# A nanobody on the helices of a MarR family regulator

The surface covered by the starting nanobody was largely helical, with greasy side chains lying among charged ones. It belonged to a MarR family transcriptional regulator from Flammeovirgaceae.

Target sequence: MEIEKLLFEVIDFISKSTKENKESVLSEDEFSKLTINQYYYLDLIDRLGKPTFTELAEVLQITKPSVSAIVNKLVDKGYIIKVQSEDDQRSYNLHVTDKGKTIIEAENKIYRAFALHIRNTLNENELTNFSIILEKILKNLPR

Starting nanobody: DVQLQASGGGSVQAGGSLRLSCVASQNISKDGVLGWYRQVPGSQRERVALIFRDVKLYAGSVEGRFTISRDNAKNSIYLQMNNLKPEDSAVYYCRAHAGGEYWGQGTQVTVSS

Folding the sequences together gives this model.
């Protein structure tokens, strides 16, 4: 049984590839200033499409002060801007800046390249089964 | 690439109901952000509803009247629209953001007084 070793090798490859890609596209200062948790929030804000603080807190199932703390750090770093809502001047929508989108795309590029490698390595039946297996594992991960 | 096919639009009188459907060409990750947007000619596309995992968000103008849902087995998302008003008339677009952003072709909803 080599599943633990196989998983370690794959995770190690992705980690090294991610670091190398970020270093080739981003300055050392940009790369070193973003934690994994900050990246997760930045990516989610982009996918939600200009959410409010309240919407983000609801989606993440955490408090508004917790969301505010994280968002304000992303604003300070230039990854997010707050844009006042035209419908409610006390409400702000969270916009990902071009700088923020660059970091998101750098991270996503590695996963897309790895997915392409998988598609080129597996035949159609194998890819279908692999996707089913991955979905089963993901469905059963702890929250 | 994911292709989204929207359907279920049509004409209805105020107070009526419609159910929009959007079928994806392949499985949509449970971590995908799925939603419905609408656009009136001359205006920007506005978010009507979205769903992320178990969380549903609605525009204030439709809250309590519209319900978004998903059926992962059918690669589908739905928008149940109740108590429709003339201001709900628009082209409705489904959206999926799952490893990329994808849009349906739109389906016209027309609500007459």
């Amino acid at each position: 049984m080599e599943i633990e070793k196989l998983l370690f090798e794959v995770i190690d490859f992705i980690s090294k590839s991610t670091k190398e890609n970020k270093e080739s596209v981003l300055s050392e200062d940009e790369f070193s200033k973003l934690t994994i948790n900050q990246y997760y929030y930045l990516d989610l804000i982009d996918r939600l499409g200009k959410p409010t603080f309240t919407e983000l807190a609801e989606v993440l199932q955490i408090t508004k002060p917790s969301v505010s703390a994280i968002v304000n750090k992303l604003v300070d770093k230039g990854y997010i801007i707050k844009v006042q809502s035209e419908d409610d001047q006390r409400s702000y929508n969270l916009h990902v800046t071009d700088k923020g989108k660059t970091i998101i795309e750098a991270e996503n590029k590695i996963y897309r390249a790895f997915a392409l490698h998988i598609r080129n390595t597996l035949n159609e039946n194998e890819l279908t089964n692999f996707s089913i297996i991955l979905e089963k594992i993901l469905k059963n991960l702890p929250r | 690439d994911v292709q989204l096919q929207a359907s279920g639009g049509g004409s209805v009188q105020a107070g009526g109901s419609l159910r929009l459907s959007c079928v994806a060409s392949q499985n949509i990750s449970k971590d995908g952000v799925l939603g419905w947007y609408r656009q009136v000619p001359g205006s920007q596309r506005e978010r009507v509803a979205l769903i992320f995992r178990d969380v549903k968000l609605y525009a204030g103008s439709v809250e309590g009247r519209f319900t978004i849902s998903r059926d992962n087995a059918k690669n589908s998302i739905y928008l149940q629209m109740n108590n429709l008003k003339p201001e709900d008339s628009a082209v409705y677009y489904c959206r999926a953001h799952a490893g990329g952003e994808y849009w349906g072709q739109g389906t016209q909803v027309t609500v007459s007084s």

The structures and outcomes here all came from computation, and none was tested by experiment. Numbering runs sequentially along each chain, not by an antibody scheme, and every substitution is the binder's.

At the outset, binder Asp31, Val33, Arg95 and His97 surrounded target Arg47. From CDR2, Leu50, Phe52, Val55 and Leu57 covered target Leu44, Leu48, Glu55, Glu58 and Val59. The binder's own Arg47, in the framework, paired with target Glu55 and hydrogen-bonded to the backbone of target Leu48. Each mutant was built on the current lead and compared with it.

## Mutant 1

With p.Gly32Asp, p.Val33Ile, p.Leu57Val and p.Gly99Ala, the ranking was essentially unchanged, and the starting design stayed the lead. Binder Ile33 kept the valine's contacts, while the shorter Val57 no longer reached target Val59. Binder Val55 traded target Glu58 and Val59 for Gln61, and binder Glu46 came near the like-charged target Asp87. Together, these shifts seemed tolerable.

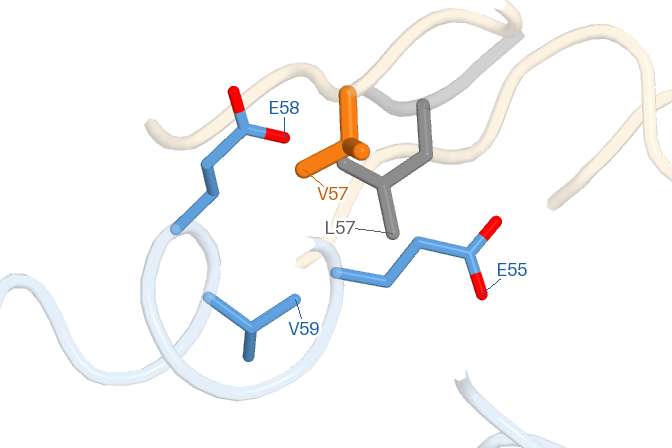
Substitution p.Leu57Val beside target Glu55, Glu58 and Val59, with old side chains gray, new ones orange and target residues blue. In every panel, a dashed line is a polar contact in that particular model; the text goes by what most predictions agree on, which may be fewer bonds.

## Mutant 2

Combining p.Phe52Tyr, p.Asp54Ala, p.Leu57Val and p.Arg95Glu brought a predicted loss. The binder could not be placed reliably, so there were no new contacts to read. Glutamate could not donate binder Arg95's hydrogen bond to the target Arg47 backbone, and Tyr52 added a hydroxyl where phenylalanine had met greasy target Leu44 and Val59. Either might have hurt.

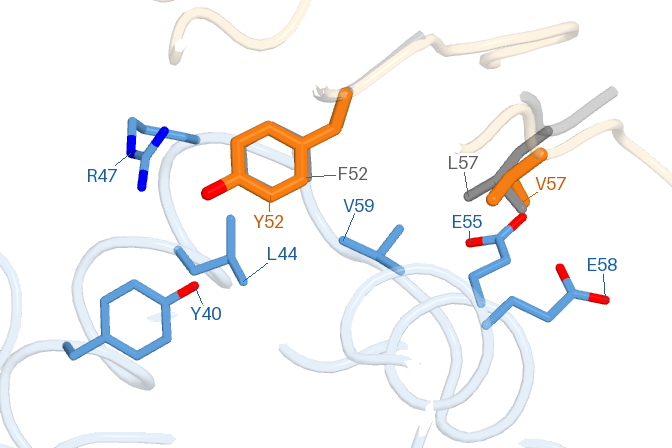
Substitutions p.Phe52Tyr and p.Leu57Val near target Leu44, Glu55, Glu58 and Val59.

## Mutant 3

The mutant carrying p.Gly32Ala, p.Leu50Phe, p.Asp54Phe and p.Leu57Phe ranked lower. Binder Phe50 reached beyond target Leu48 to Glu55 and Val59, Phe54 met target Gln61, and Phe57 lost target Val59. Meanwhile, the binder's Arg47 gave up its hydrogen bond to target Leu48. The added rings may have crowded this patch.

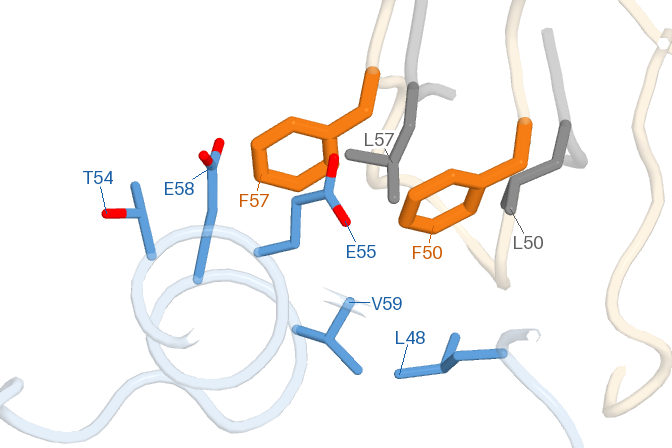
Substitutions p.Leu57Phe and p.Leu50Phe among target Leu48, Glu55, Glu58 and Val59.

## Mutant 4

After p.Asp31Asn and p.Gly99Ile, predicted affinity increased, and this became the current lead. Binder Asn31 kept the backbone hydrogen bond to target Arg47. In CDR3, Gly99 had only grazed target Arg112, whereas Ile99 rested against target Asn108 and hydrogen-bonded to it through the backbone. Binder His97 also met target Asp46. The new CDR3 foothold was the likelier cause, though it was not isolated.

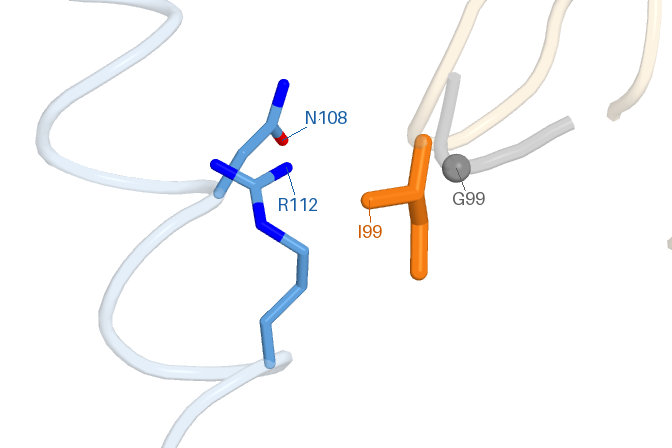
Substitution p.Gly99Ile beside target Asn108 and Arg112.

## Mutant 5

The pair p.Val55Thr and p.His97Tyr left the ranking about level and was not kept. Threonine, shaped much like valine, still lay against target Glu58 and Val59. Binder Tyr97 gained a hydrogen bond to target Asp46, but Ile99 lost its bond to target Asn108, so the effects may have cancelled.

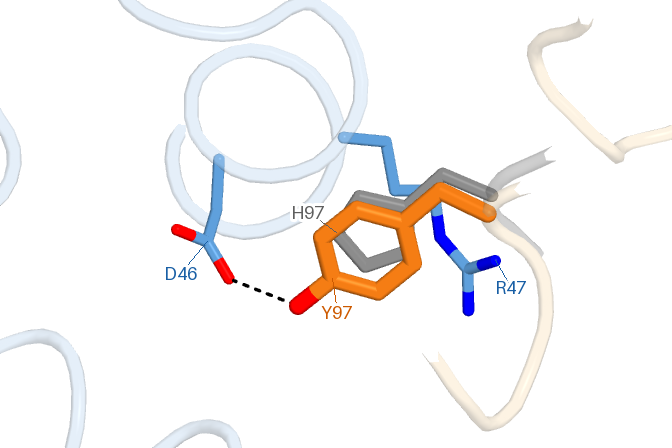
Substitution p.His97Tyr beside target Asp46 and Arg47.

## Mutant 6

With p.Leu50Val and p.Val55Gln, the modelled interface improved, and both were carried forward. The smaller binder Val50 drew back from target Leu48. Gln55 left target Glu58, kept Val59 and reached Gln61 with a hydrogen bond, a natural pairing of amides. Binder Ile99 also settled against target Tyr111. These additions plausibly outweighed the lost packing.

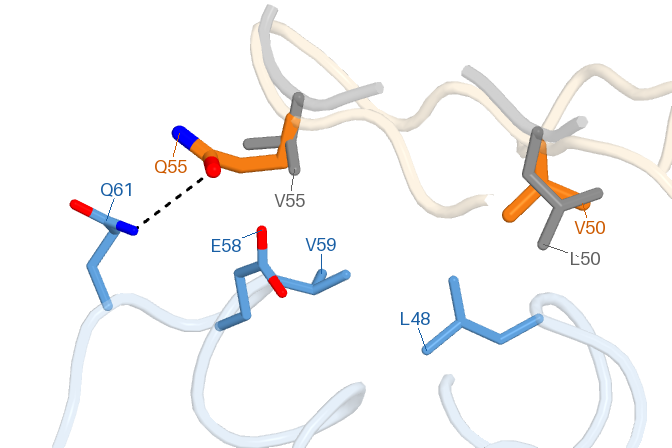
Substitutions p.Val55Gln and p.Leu50Val near target Leu48, Glu58, Val59 and Gln61.

## Mutant 7

Introducing p.Asn31Tyr and p.Val33Leu caused a large predicted loss. Binder Leu33 still lay against target Arg47 and Leu48, but Tyr31 lost the backbone bond to that arginine, and His97 left target Asp46. A new hydrogen bond from binder Arg53 to target Tyr40 did not compensate. Either larger side chain could have displaced CDR1.

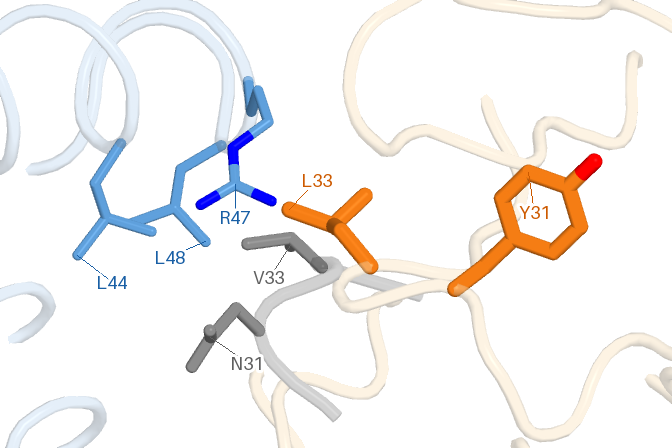
Substitutions p.Val33Leu and p.Asn31Tyr near target Leu44, Arg47 and Leu48.

## Mutant 8

The set p.Lys30Asp, p.Gln55Thr, p.Ala98Leu and p.Ile99Arg was comparable by the score, and the lead stood. Binder Asp30 and Leu98 made no lasting contacts, and Thr55 exchanged target Gln61 for Glu58. Binder Arg99 hydrogen-bonded to target Asn108 and leaned on Tyr111, suggesting that its long side chain could cover for isoleucine.

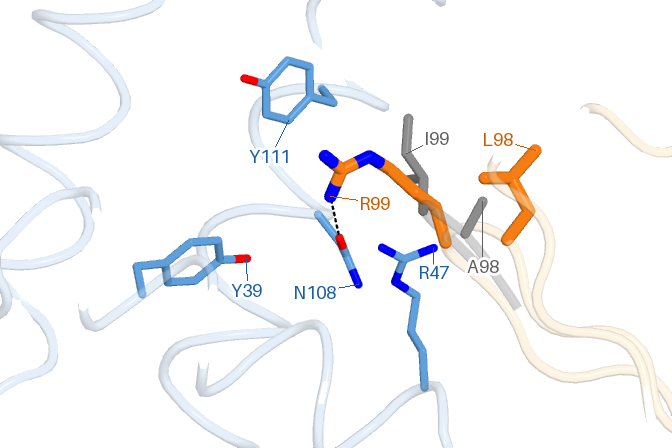
Substitutions p.Ile99Arg and p.Ala98Leu near target Arg47, Asn108 and Tyr111.

## Mutant 9

Predicted affinity decreased with p.Asn27Lys and p.Ile99Gln. Binder Lys27 formed no salt bridge with target Glu135, which asparagine had brushed, and Gln99 lost hold of target Asn108 and Tyr111. Since arginine had kept those partners, polarity alone seemed an insufficient explanation; losing the foothold itself probably mattered.

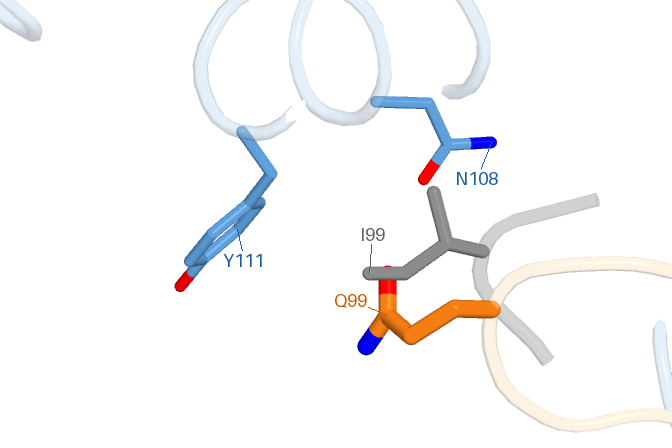
Substitution p.Ile99Gln beside target Asn108 and Tyr111.

## Mutant 10

Together, p.Ala98Leu and p.Gly100Asp gave a predicted gain and a new lead. Binder Leu98, like alanine, only skimmed target Arg47, and His97 slipped off target Asp46. Asp100, however, placed a carboxylate where glycine had offered no side chain and formed a salt bridge with target Arg112. That pairing was the most evident explanation.

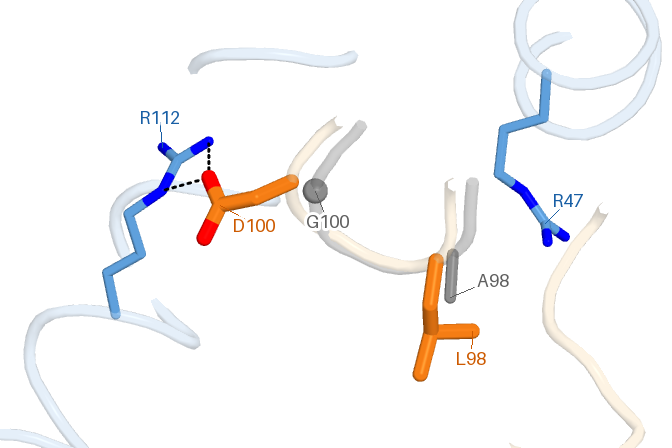
Substitutions p.Gly100Asp and p.Ala98Leu beside target Arg112 and Arg47.

## Mutant 11

The mutant with p.Asn31His and p.His97Phe was inferior by the score. Binder His31 retained the backbone bond to target Arg47, and Phe97 lay against that arginine as histidine had. The contacts did not explain the decline.

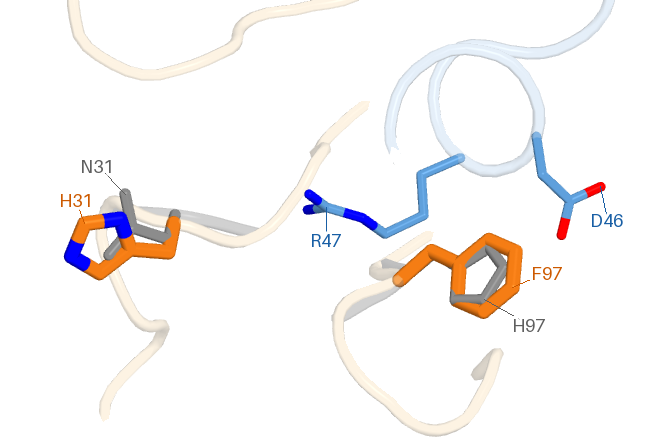
Substitutions p.His97Phe and p.Asn31His beside target Asp46 and Arg47.

## Mutant 12

With p.Arg95Asn and p.Leu98Met, predicted affinity held roughly steady, and neither was retained. The shorter binder Asn95 lost the hydrogen bond to the target Arg47 backbone, while Met98 remained peripheral. The binder's Arg47 swapped a hydrogen bond to target Gly49 for simple packing, and His97 regained target Asp46. Arg95's bond appeared dispensable in this setting.

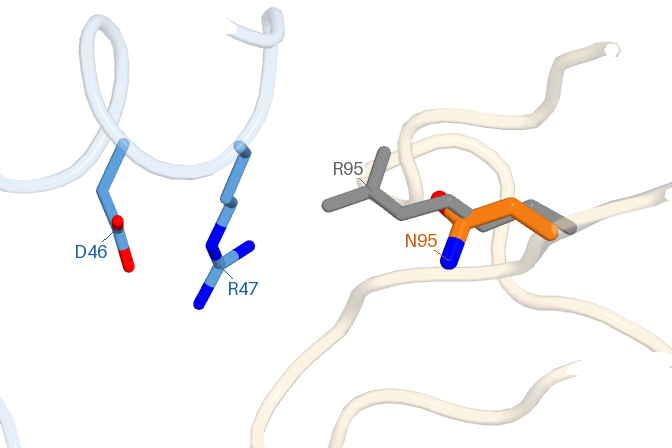
Substitution p.Arg95Asn near target Asp46 and Arg47.

## Mutant 13

The combination of p.Asn27Thr, p.Gly32Ala, p.Lys56Pro and p.His97Tyr ranked higher and became the current lead. Binder Thr27 hydrogen-bonded to target Glu135 and nestled against it and Lys139. Tyr97 again bonded to target Asp46, but this time Ile99 kept target Asn108 and added a backbone bond to Arg112. Binder Leu98 also closed onto target Arg47. Ala32 and Pro56 made little or no contact, though they may have stiffened their loops. The credit could not be divided.

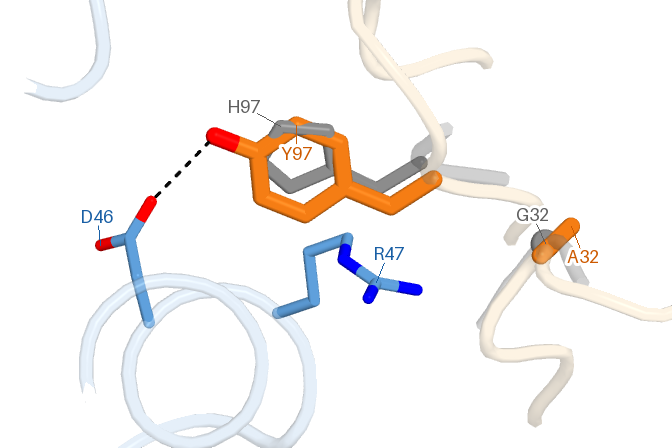
Substitutions p.His97Tyr and p.Gly32Ala near target Asp46 and Arg47.

## Mutant 14

With p.Leu57Arg and p.Ile99Val, the modelled interface deteriorated sharply. Binder Arg57 gained a salt bridge with target Glu58 but left Val59. The shorter Val99 kept target Asn108 and Tyr111 while losing both packing and backbone bonding to Arg112. A weakened CDR3 grip or an awkward charge in CDR2 could have been responsible.

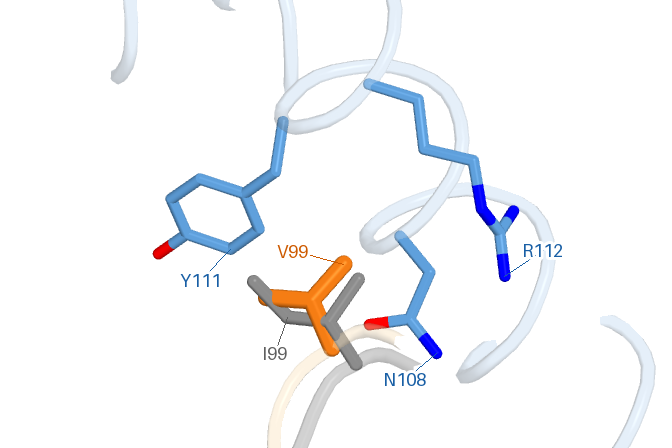
Substitution p.Ile99Val beside target Asn108, Tyr111 and Arg112.

## Mutant 15

A predicted loss followed p.Thr27Ser and p.Asp100Trp. Binder Ser27 preserved the hydrogen bond to target Glu135 but, lacking threonine's methyl group, lost the packing there and at Lys139. Trp100 lay against target Arg112 without a charge to pair with it. Both changes plausibly contributed.

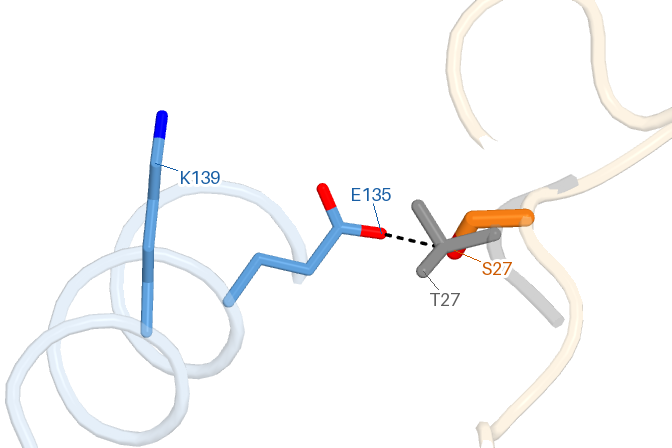
Substitution p.Thr27Ser beside target Glu135 and Lys139.

## Mutant 16

The mutant bearing p.Thr27Asn, p.Val50Leu, p.Arg53Leu and p.Gln55Thr ranked lower. Binder Leu50 regained target Leu48, and Leu53 stayed at the fringe of target Tyr40. But Asn27 lacked the hydrogen bond to target Glu135, Thr55 lacked the one to Gln61, and the binder's Arg47 lost its bond to target Gly49. Because Thr55 had been tolerated earlier, the loss probably involved other positions.

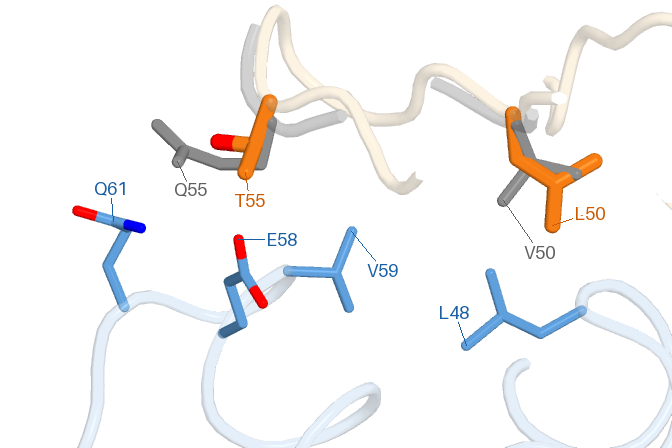
Substitutions p.Gln55Thr and p.Val50Leu near target Leu48, Glu58, Val59 and Gln61.

## Mutant 17

Predicted affinity decreased steeply with p.Val33Ile, p.Gln55Ala, p.Leu57Asp and p.Tyr97Trp. No dependable binding arrangement emerged, so any reason was conjecture. Binder Asp57 would have faced the like-charged target Glu55 and Glu58, Ala55 had no amide for target Gln61, and Trp97 lacked the hydroxyl suited to target Asp46.

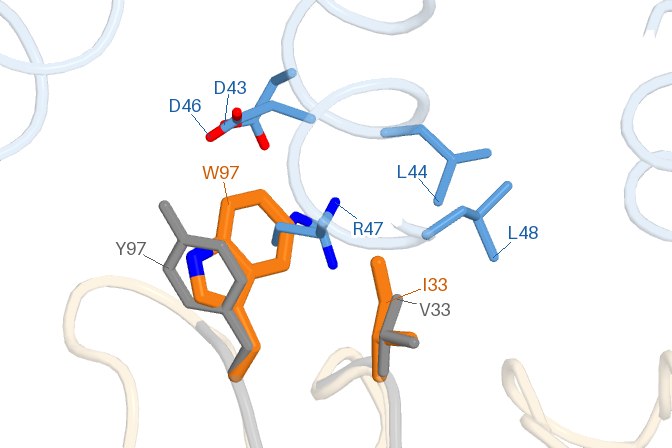
Substitutions p.Tyr97Trp and p.Val33Ile near target Asp46, Arg47 and Leu48, with the mutant overlaid on the lead's pose.

## Mutant 18

The pair p.Phe52Ser and p.Asp54Gly was far inferior by the score. Binder Phe52 had covered target Leu44 and Val59, whereas Ser52 and Gly54 merely brushed Val59. Binder Gln55 also lost its packing against target Val59 and its bond to Gln61. Removing the ring likely uncovered the hydrophobic patch, although the glycine may also have loosened CDR2.

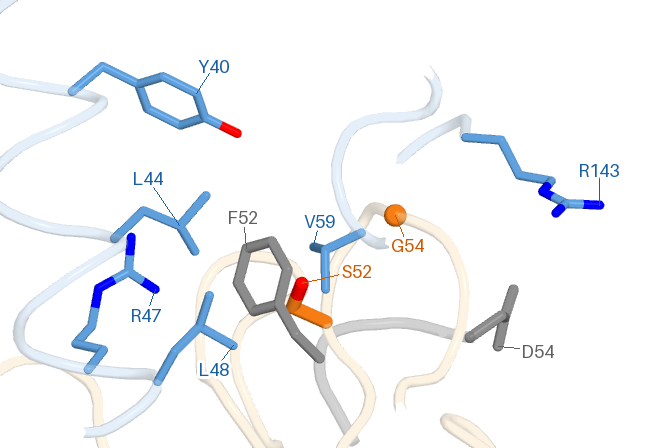
Substitutions p.Phe52Ser and p.Asp54Gly near target Leu44, Leu48 and Val59.

## The resulting design and the target's preferences

Mutant 13 was the best overall, incorporating the substitutions of mutants 4, 6 and 10. It ranked far higher than the start, with a confidently predicted interface.

Final sequence: DVQLQASGGGSVQAGGSLRLSCVASQTISKNAVLGWYRQVPGSQRERVAVIFRDQPLYAGSVEGRFTISRDNAKNSIYLQMNNLKPEDSAVYYCRAYLIDEYWGQGTQVTVSS

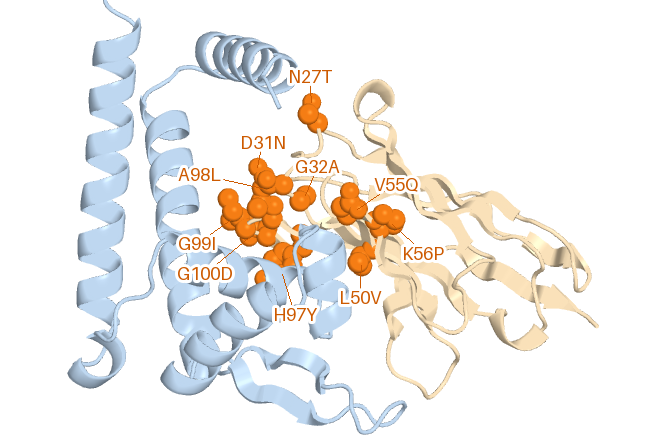
The final complex, with the target pale blue, the binder pale orange and side chains differing from the start as orange spheres.

Around target Arg47, the predictions favored modest side chains at binder positions 31 and 33, such as Asn and Val, with Tyr97 bonding to target Asp46. Over target Leu44 and Val59 they favored hydrophobic cover from Phe52 and Leu57, flanked by Gln55 bonding to target Gln61 and the binder's Arg47 pairing with target Glu55.

Farther out, they favored binder Ile99 against target Asn108, Tyr111 and Arg112, an acid at position 100 for that arginine, and Thr27, with both hydroxyl and methyl, for target Glu135 and Lys139.

The changes to avoid, judged only from combined substitutions, were rings at binder position 31, several extra rings in CDR2, either charge at 57, serine at 52, and glutamine or valine at 99. A new contact alone did not guarantee a predicted gain, since several mutants that made one gave up others and ranked lower.